The target was tRNA pseudouridine synthase C, from bacteria.

Target sequence: MFKDYKLEILFQDDYIVAINKPSGLLVHRSMIDPSEIYFAVNILRDQIGKYVYPVHRIDKPTSGVLLFALDSQSAKILSEQFLANQIEKRYLAVVRGYTQPQGVIDYPLSRKLDKIADCDASQNKEPQEAISTYTRLATVEVPYEVGKYAQTRYSLVEVVPKTGRKHQIRRHMKHLSHHLVGDTKYGRGEHNKFIREQYDCHRMLLHSYSLSIFHPYDNNRLTFKAPLDESFKSIFTSFGWEELMQTIGLN

Starting minibinder sequence: MIVTKKILKKLLKAIKESGDEFLLKLFLYWYDWEEDGDYSEVFDAIIIVSGDEFKEIKKEVEENE

Structure prediction before any mutation:
């Protein structure tokens, strides 16, 4: 419920606004969730008294840095950067199991059926290029049985997507069999239930903690960083990762 | 504002006829995010960066409200 919610503004000038989007908030109206009347665009518009223009998306359950333009020209310039892969994005994720220390996920991702391009159906069925890199920052083994294992393992990973496909990180981590904790679409239900019940965490553990752009007016490089929310921080504490949180500047 | 599949097909056709590769990439990026039955996000993304280029299609959307 996002009634009367106030967005955390990370940066604002005459051209752009960056926010820390909370987990569970839609960016834009969605017909899949027709009962949702709150989304980042309308809350931000009402909060700052200006129309805002999305230039990229993150998923409803994902938290972190979300950037908007405040005019059409800025929206165009920023959209060009996102499409040219000139944007550096860094996410933190908690995943099931111990990943490799680092890796590249070069795994094309399929689209939903293309209802608009019936005459070009063959082109629209091919998976699209999708590349992510990751680095494992920490691991934990907890003394609880989930599924068939007597003790349960999780990794904290930094994920850097090089492309921006729908649900890319979630699908890439599923491809590795290191499913995101709290992901109700691509994750593992038994792990999600365990984390809810044992650690009182009810969100997907994926956070866009850093986004770097070139400013649309002066072309200076800007980096926006978003802190973790209390439930994600509580997971860091419960898993013994407090020192790491301070080291990477998430508080 | 309601953006039908027919309207979105008209927009895509106009983008292809314009030869604007940036607008085509932008359309396909936002279309990948589309959920069935709501094309407004794709439409808005294109209209905001294109100015008056597609004003006839924009007018058709406004008449459907």
């Amino acid at each position: 419920m996002f009634k009367d919610y106030k967005l955390e503004i990370l940066f604002q000038d005459d051209y752009i606004v960056a926010i820390n989007k909370p987990s569970g908030l839609l960016v834009h109206r969605s017909m899949i969730d027709p009962s949702e009347i709150y989304f980042a665009v309308n809350i931000l518009r009402d909060q700052i008294g200006k129309y805002v223009y999305p230039v990229h998306r993150i998923d409803k359950p994902t938290s972190g840095v979300l950037l908007f333009a405040l005019d059409s020209q800025s929206a165009k310039i920023l959209s060009e950067q996102f499409l040219a892969n000139q944007i550096e994005k860094r996410y933190l994720a908690v995943v099931r199991g111990y990943t490799q220390p680092q890796g590249v996920i070069d795994y094309p991702l399929s689209r939903k059926l293309d209802k608009i391009a019936d005459c070009d159906a063959s082109q629209n069925k091919e998976p699209q290029e999708a590349i992510s890199t990751y680095t494992r920052l920490a691991t934990v083994e907890v003394p609880y049985e989930v599924g068939k294992y007597a003790q349960t393992r999780y990794s904290l990973v930094e994920v850097v997507p090089k492309t921006g496909r729908k649900h890319q990180i979630r699908r890439h981590m599923k491809h590795l069999s290191h499913h995101l904790v709290g992901d109700t679409k691509y994750g593992r239900g038994e792990h999600n239930k365990f984390i809810r019940e044992q650690y009182d965490c009810h969100r997907m553990l994926l956070h866009s903690y850093s986004l770097s752009i070139f400013h649309p007016y002066d072309n200076n490089r800007l980096t926006f960083k978003a802190p973790l929310d209390e439930s994600f921080k509580s997971i860091f504490t419960s898993f013994g990762w407090e020192e790491l949180m301070q080291t990477i500047g998430l508080n | 504002m309601i953006v039908t599949k027919k309207i979105l097909k008209k927009l895509l056709k106009a983008i292809k006829e314009s030869g604007d590769e940036f607008l085509l990439k932008l359309f396909l990026y936002w279309y990948d995010w589309e959920e069935d039955g709501d094309y407004s996000e794709v439409f808005d993304a294109i209209i905001i960066v294109s100015g008056d280029e597609f004003k006839e299609i924009k007018k058709e959307v406004e008449e459907n409200e």

All structures here were computed, and the binding outcomes were predicted from them rather than measured.

With p.Ser40Val in place on the binder, predicted binding fell far below that of the starting design, which remained the running best. Ser40, in helix 3, had only grazed target His28 and Arg29, yet the valine variant could not be placed reliably on the target. A branched, nonpolar side chain may have suited this polar spot poorly, though such faint contacts did not explain so large a loss.

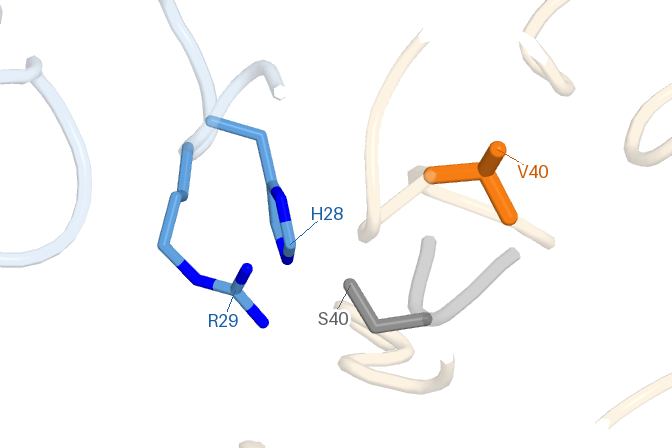
The p.Ser40Val variant laid onto the earlier pose, with the old side chain gray, the new one orange, and target His28 and Arg29 blue. The close-ups each come from a single predicted structure, whose polar contacts are dashed; a bond that most other predictions lack is treated as absent in the text.

The edit p.Lys25Pro rendered the binder far less potent at binding in the predictions, and was dropped. Lys25, in helix 2, had lightly brushed target Leu83, and the variant gave no trustworthy complex. Proline lacks the backbone amide hydrogen that a helix relies on, so it probably distorted the helix carrying much of the interface.

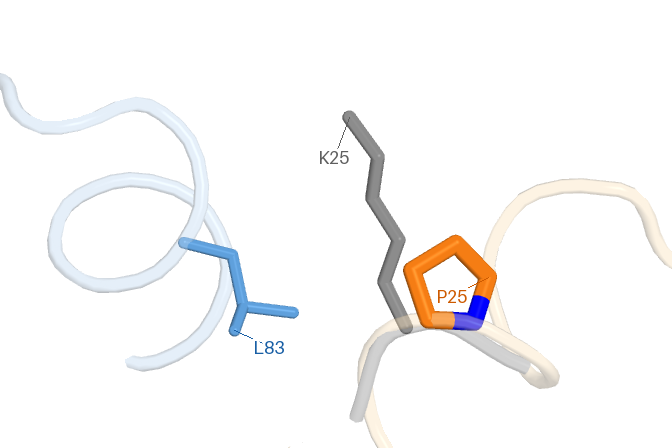
The p.Lys25Pro variant laid onto the earlier pose, beside target Leu83.

Next came p.Trp33Phe/p.Asp38Glu on the binder: predicted binding was sharply down against the running best. Trp33 in helix 2 had rested against target Arg57, Ile58, Asp59 and Lys166, and Asp38 in the following loop against target Met31. With a smaller ring and a longer acid, the binder's placement became uncertain. Neither edit could be blamed alone, and neither was kept.

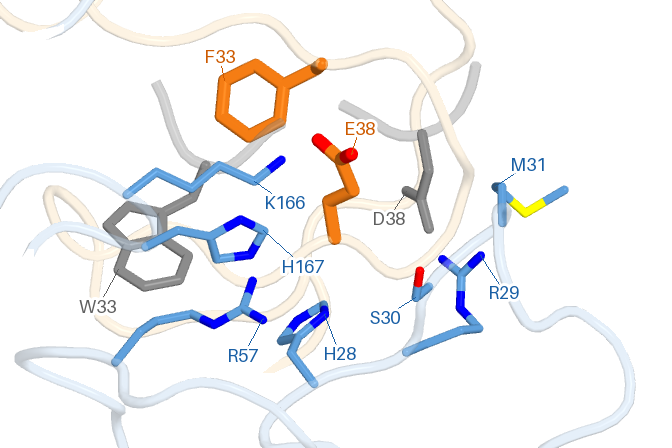
The p.Trp33Phe/p.Asp38Glu variant laid onto the earlier pose, near target Met31, Arg57 and Lys166.

With p.Lys9Ala/p.Asp44Ile in place, computed binding fell, so the starting design stood. Lys9 in helix 1 had lain against target Ile116 and formed a salt bridge with target Asp118, while Asp44 in helix 3 had just reached target His28. No dependable complex emerged. Losing the charge pair could have been responsible, as could putting a hydrocarbon beside the histidine.

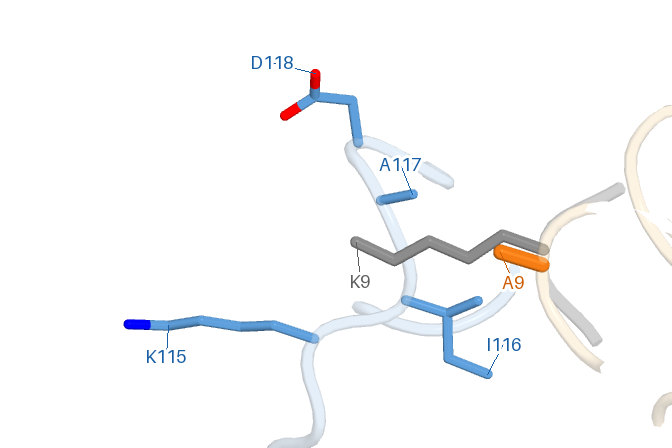
The p.Lys9Ala edit beside target Lys115, Ile116, Ala117 and Asp118.

The pair p.Tyr31Phe/p.Ile48Val rendered the binder more potent in predicted binding, and this design became the running best. In helix 2, Phe31 gave up the tyrosine's hydrogen bond to target Asp114 but stayed against that residue and Ile116, suggesting that the ring mattered more than the hydroxyl. In helix 3, the smaller Val48 kept contact with target Tyr53 and leaned on target Ser72, where isoleucine had made a backbone hydrogen bond. Binder Leu12 also left target Ile116. These contacts offered no clear reason for the gain.

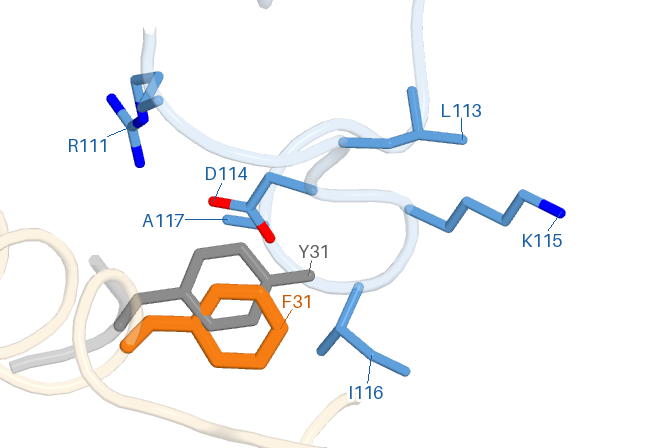
The p.Tyr31Phe edit among target residues including Asp114 and Ile116.

The following step put p.Asp32Glu/p.Glu34Ala/p.Glu53Lys on the binder: modelled binding was up against the running best, and all three edits were carried forward. Asp32 in helix 2 had scarcely reached target Arg111, Lys112 and Lys166. The longer Glu32 settled against target Arg111, Arg165 and Lys166 and hydrogen-bonded to the Lys166 backbone, plausibly a better fit to this basic patch. In the adjoining loop, Ala34 lost the glutamate's salt bridge and backbone hydrogen bond to target Lys112 and merely skimmed target Asp114. Binder loop position 53 had no lasting contact before or after, while binder Asp38 gained a hydrogen bond to target Ser30. No edit's share was isolated.

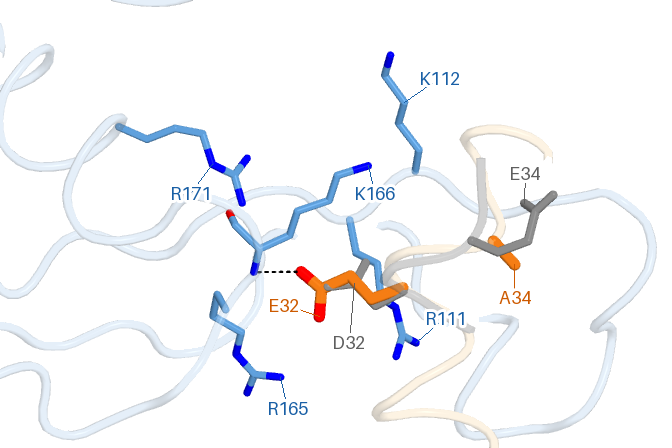
The p.Asp32Glu/p.Glu34Ala edits near target Arg111, Lys112, Arg165 and Lys166.

With p.Phe22Glu/p.Lys25Tyr in place, predicted binding fell steeply, and both helix 2 edits were discarded. Binder Phe22 had lain across Lys76, Ser79, Glu80 and Leu83 on a target helix, with binder Lys25 at the edge of Leu83. The variant had no reliable bound arrangement. An acid in place of the ring may have lost surface contact and repelled target Glu80, although the bulky tyrosine could also have contributed.

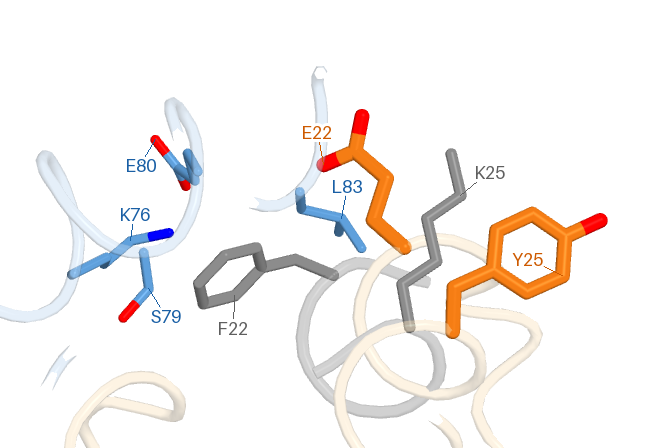
The p.Phe22Glu/p.Lys25Tyr edits beside target Lys76, Ser79, Glu80 and Leu83.

The pair p.Lys5Tyr/p.Asp38Thr left the binder about as potent as before in the predictions, and was not adopted. In helix 1, Tyr5 traded the lysine's contact with target Ile116 for glancing ones with target Asp118 and Asp120. In the loop, Thr38 stayed against target Ser30 but lacked the aspartate's hydrogen bonds to it and to the target Met31 backbone. Binder Glu35, Asp36 and Gly37 gained hydrogen bonds to target Leu113, Ser30 and Met31, respectively, perhaps offsetting the losses here and elsewhere.

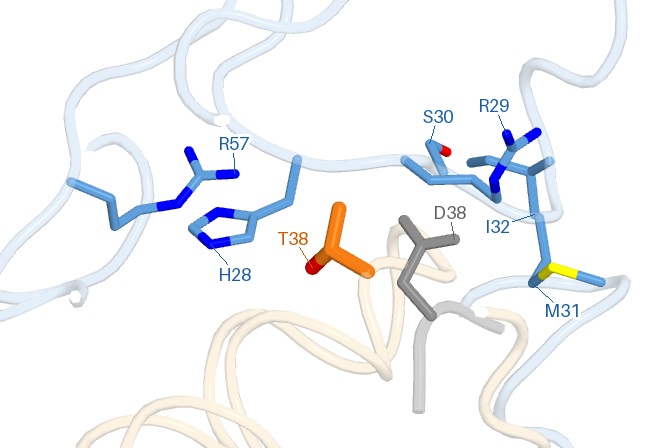
The p.Asp38Thr edit near target His28 through Ile32 and Arg57.

Then came p.Leu8Phe on the binder: computed binding was essentially flat against the running best, which stayed. Leu8 in helix 1 had touched target Ile116, whereas Phe8 found no steady partner. Binder Leu26 and Trp33 picked up target Ser79 and Arg165, respectively, and binder Glu41 no longer lay against target Arg57. The leucine's contact was apparently minor or easily compensated.

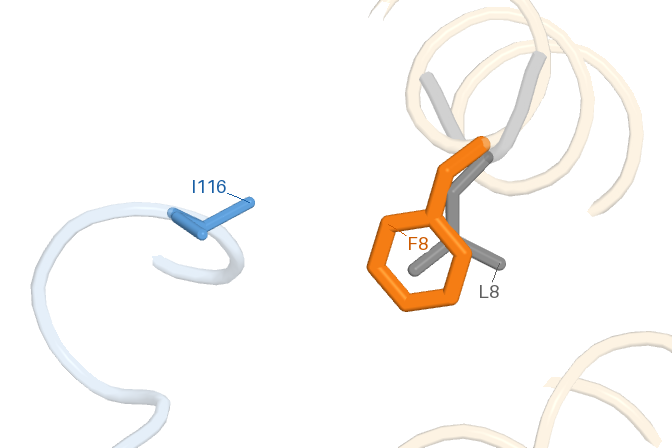
The p.Leu8Phe edit beside target Ile116.

With p.Asp36Ile in place, predicted binding stayed about level, and the edit was not kept. This loop position switched from target Ile32 to target Lys112, whose long hydrocarbon stem can accommodate a nonpolar neighbour. Binder Trp33 gained hydrogen bonds to target Gly164 and Lys166, while binder Asp44 lost its bond to target His28. A charge at position 36 seemed dispensable in this design.

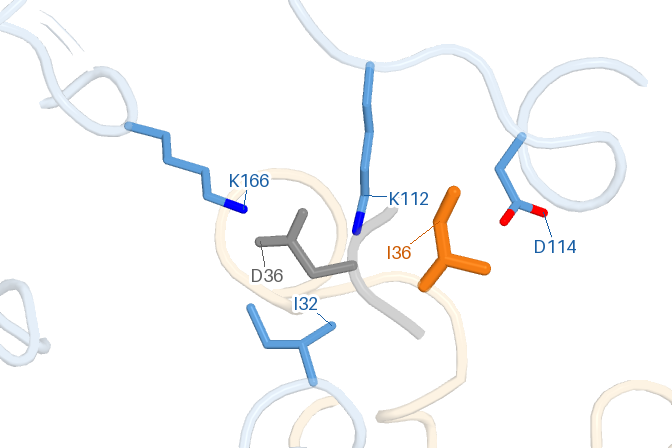
The p.Asp36Ile edit near target Ile32, Lys112, Asp114 and Lys166.

The edit p.Phe22Ile rendered the binder less potent in modelled binding, and was rejected. Where the helix 2 phenylalanine had spanned target Lys76, Ser79, Glu80 and Leu83, isoleucine reached only Glu80. Despite some gains elsewhere, binder Tyr29 also lost target Leu83, and binder Asp44 its hydrogen bond to target His28. Hydrophobicity alone appeared insufficient here, probably because a broad, flat ring covered the target helix better than a branched chain.

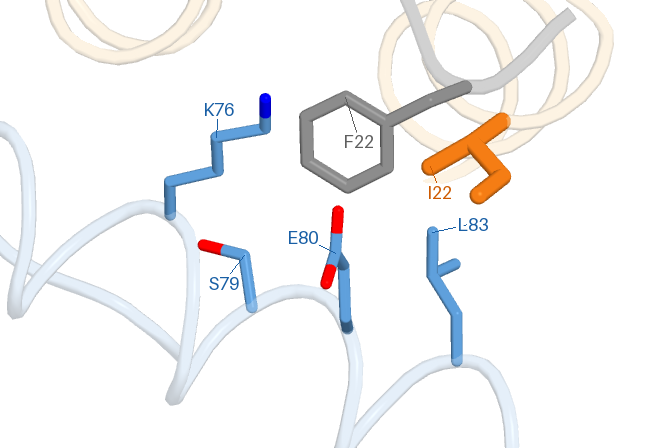
The p.Phe22Ile edit beside target Lys76, Ser79, Glu80 and Leu83.

The next step placed p.Gly37Trp on the binder: predicted binding was down against the running best, so glycine stayed. The tryptophan turned a marginal contact with target Met31 into a full one, but the hydrogen bonds from binder Asp38 to target Ser30 and from binder Asp44 to target His28 disappeared. Glycine permits backbone shapes that other residues resist, and the loop may have needed that freedom to position its polar neighbours.

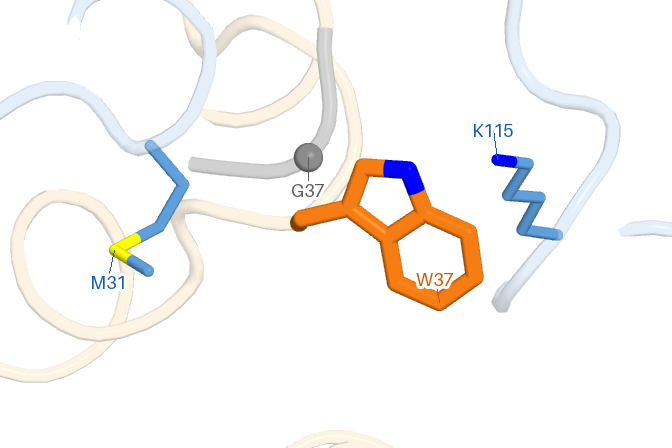
The p.Gly37Trp edit near target Met31 and Lys115.

With p.Lys5Val/p.Glu35Trp in place, computed binding fell, and the pair was set aside. Position 5 in helix 1 shifted from target Ile116 to Lys115. In the loop, Trp35 made only slight contact with target Lys166, with which the glutamate had formed a salt bridge. Binder Asp38 also lost its hydrogen bond to target Ser30 and its packing against target Met31, and binder Tyr39 left target Ile116. The missing charge pair and a disturbed loop were plausible causes, though the edits were not separated.

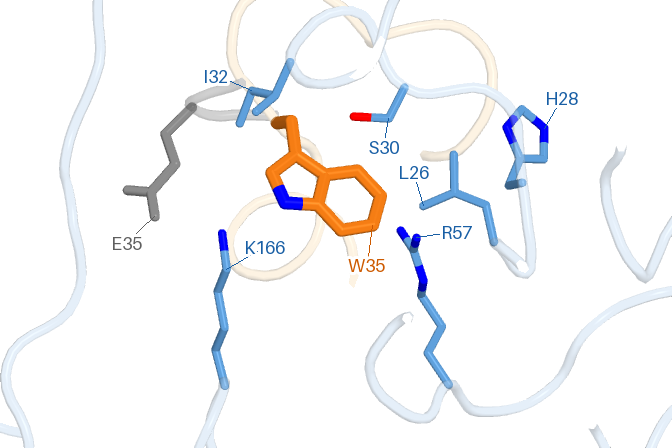
The p.Glu35Trp edit, with the old binder laid onto the new pose, near target Ser30, Ile32 and Lys166.

The edit p.Trp33Gln rendered the binder more potent in predicted binding, giving a new running best. The helix 2 tryptophan had pressed against target Arg57, Asp59, Lys166 and His167. Glutamine sat against target Arg57 and Gly164, with a backbone hydrogen bond to Arg57. Binder Leu26 gained target Ser79, and binder Glu35 gained a hydrogen bond to target His167, although it also approached the like-charged target Asp59. Binder Glu32 let go of target Lys166. On balance, a slimmer, polar side chain seemed to suit this charged site better than a large ring.

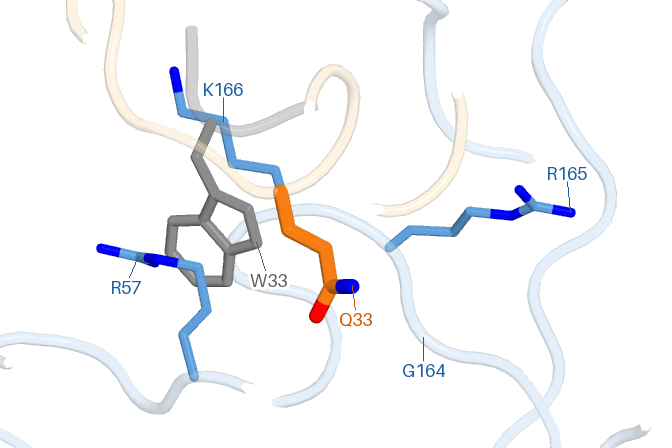
The p.Trp33Gln edit, with the old binder laid onto the new pose, near target Arg57, Gly164, Arg165 and Lys166.

There followed p.Gln33Trp/p.Asp38Asn on the binder: modelled binding was far down against the running best, and neither edit was retained. The tryptophan resumed its earlier contacts, without the backbone hydrogen bond to target Arg57. In the loop, Asn38 lost the aspartate's hydrogen bonds to target Ser30 and Met31 and only hovered near target His28, Arg29, Ser30 and Arg57. Undoing the previous step presumably explained part of the loss, but its size suggested that asparagine carried a cost too. Charge alone was an unlikely reason, since uncharged threonine had been tolerated alongside p.Lys5Tyr.

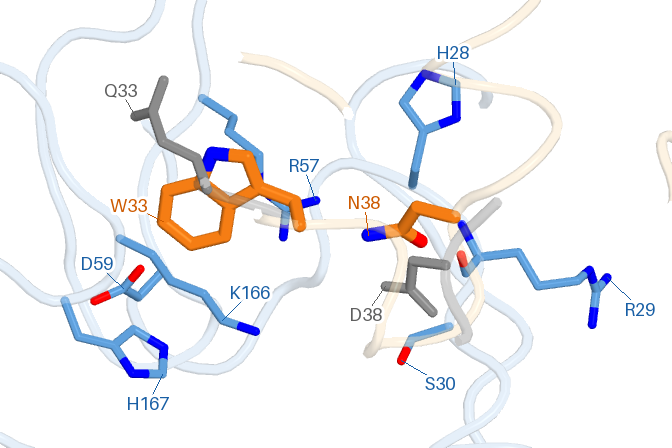
The p.Gln33Trp/p.Asp38Asn edits near target Ser30, Arg57, Asp59, Lys166 and His167.

With p.Leu26Val/p.Glu35Gln/p.Asp38Glu in place, predicted binding fell heavily, leaving the running best unchanged. Leu26 in helix 2 had nestled against target Ser79 and Leu83, but the shorter valine hardly reached Leu83. In the loop, Gln35 kept target Ile32 while losing the salt bridge to target Lys166 and the hydrogen bonds to target Lys112 and His167. Binder Glu38 kept target Ser30 and gained a salt bridge with target Arg57, but lost the bond to the target Met31 backbone. The combined losses evidently outweighed the new charge pair.

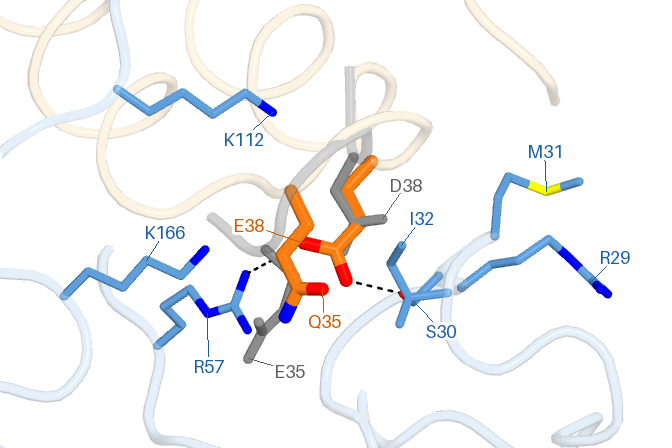
The p.Glu35Gln/p.Asp38Glu edits near target Ser30, Ile32, Arg57, Lys112 and Lys166.

The best design overall carried p.Tyr31Phe/p.Asp32Glu/p.Trp33Gln/p.Glu34Ala/p.Ile48Val/p.Glu53Lys. It was predicted to bind far better than the starting design, and its interface was modelled with confidence.

Final minibinder sequence: MIVTKKILKKLLKAIKESGDEFLLKLFLYWFEQAEDGDYSEVFDAIIVVSGDKFKEIKKEVEENE

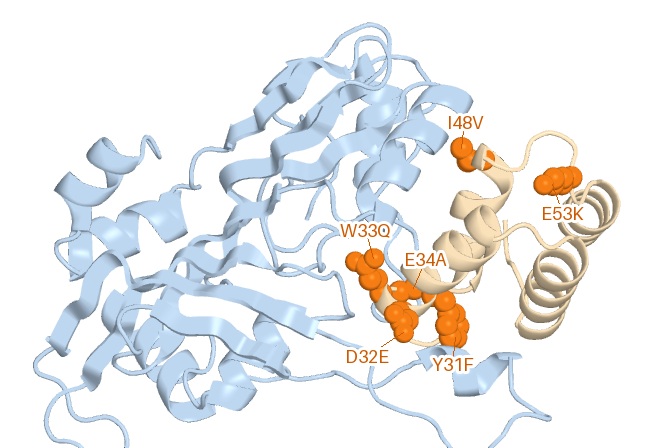
The whole final complex, with the target pale blue, the binder pale orange, and side chains that differ from the start as orange spheres.

The predictions favored an interface carried by binder helix 2 and the loop after it. Against the target helix running from Lys76 to Leu83, they favored an aromatic ring at binder position 22, accompanied by Leu26 and Tyr29. Binder Trp30 covered target Pro54 through Arg57 and binder Glu41 paired with Arg57, though neither was edited. Nonpolar binder residues Phe31 and Val48 met target Ile116 and Tyr53, respectively.

Around target Arg57, Arg165 and Lys166, the predictions favored polar and acidic partners. Glutamine at binder position 33 had the most direct support, while the case for glutamates at 32 and 35, and for Asp38 facing target Ser30, rested on combined edits. Binder positions 8 and 36 each tolerated a substitution. The changes to avoid in the binder, by these predictions, were proline within helix 2, loss of the ring at 22, bulk at Gly37 and valine at Ser40, and less certainly glutamate or asparagine at 38.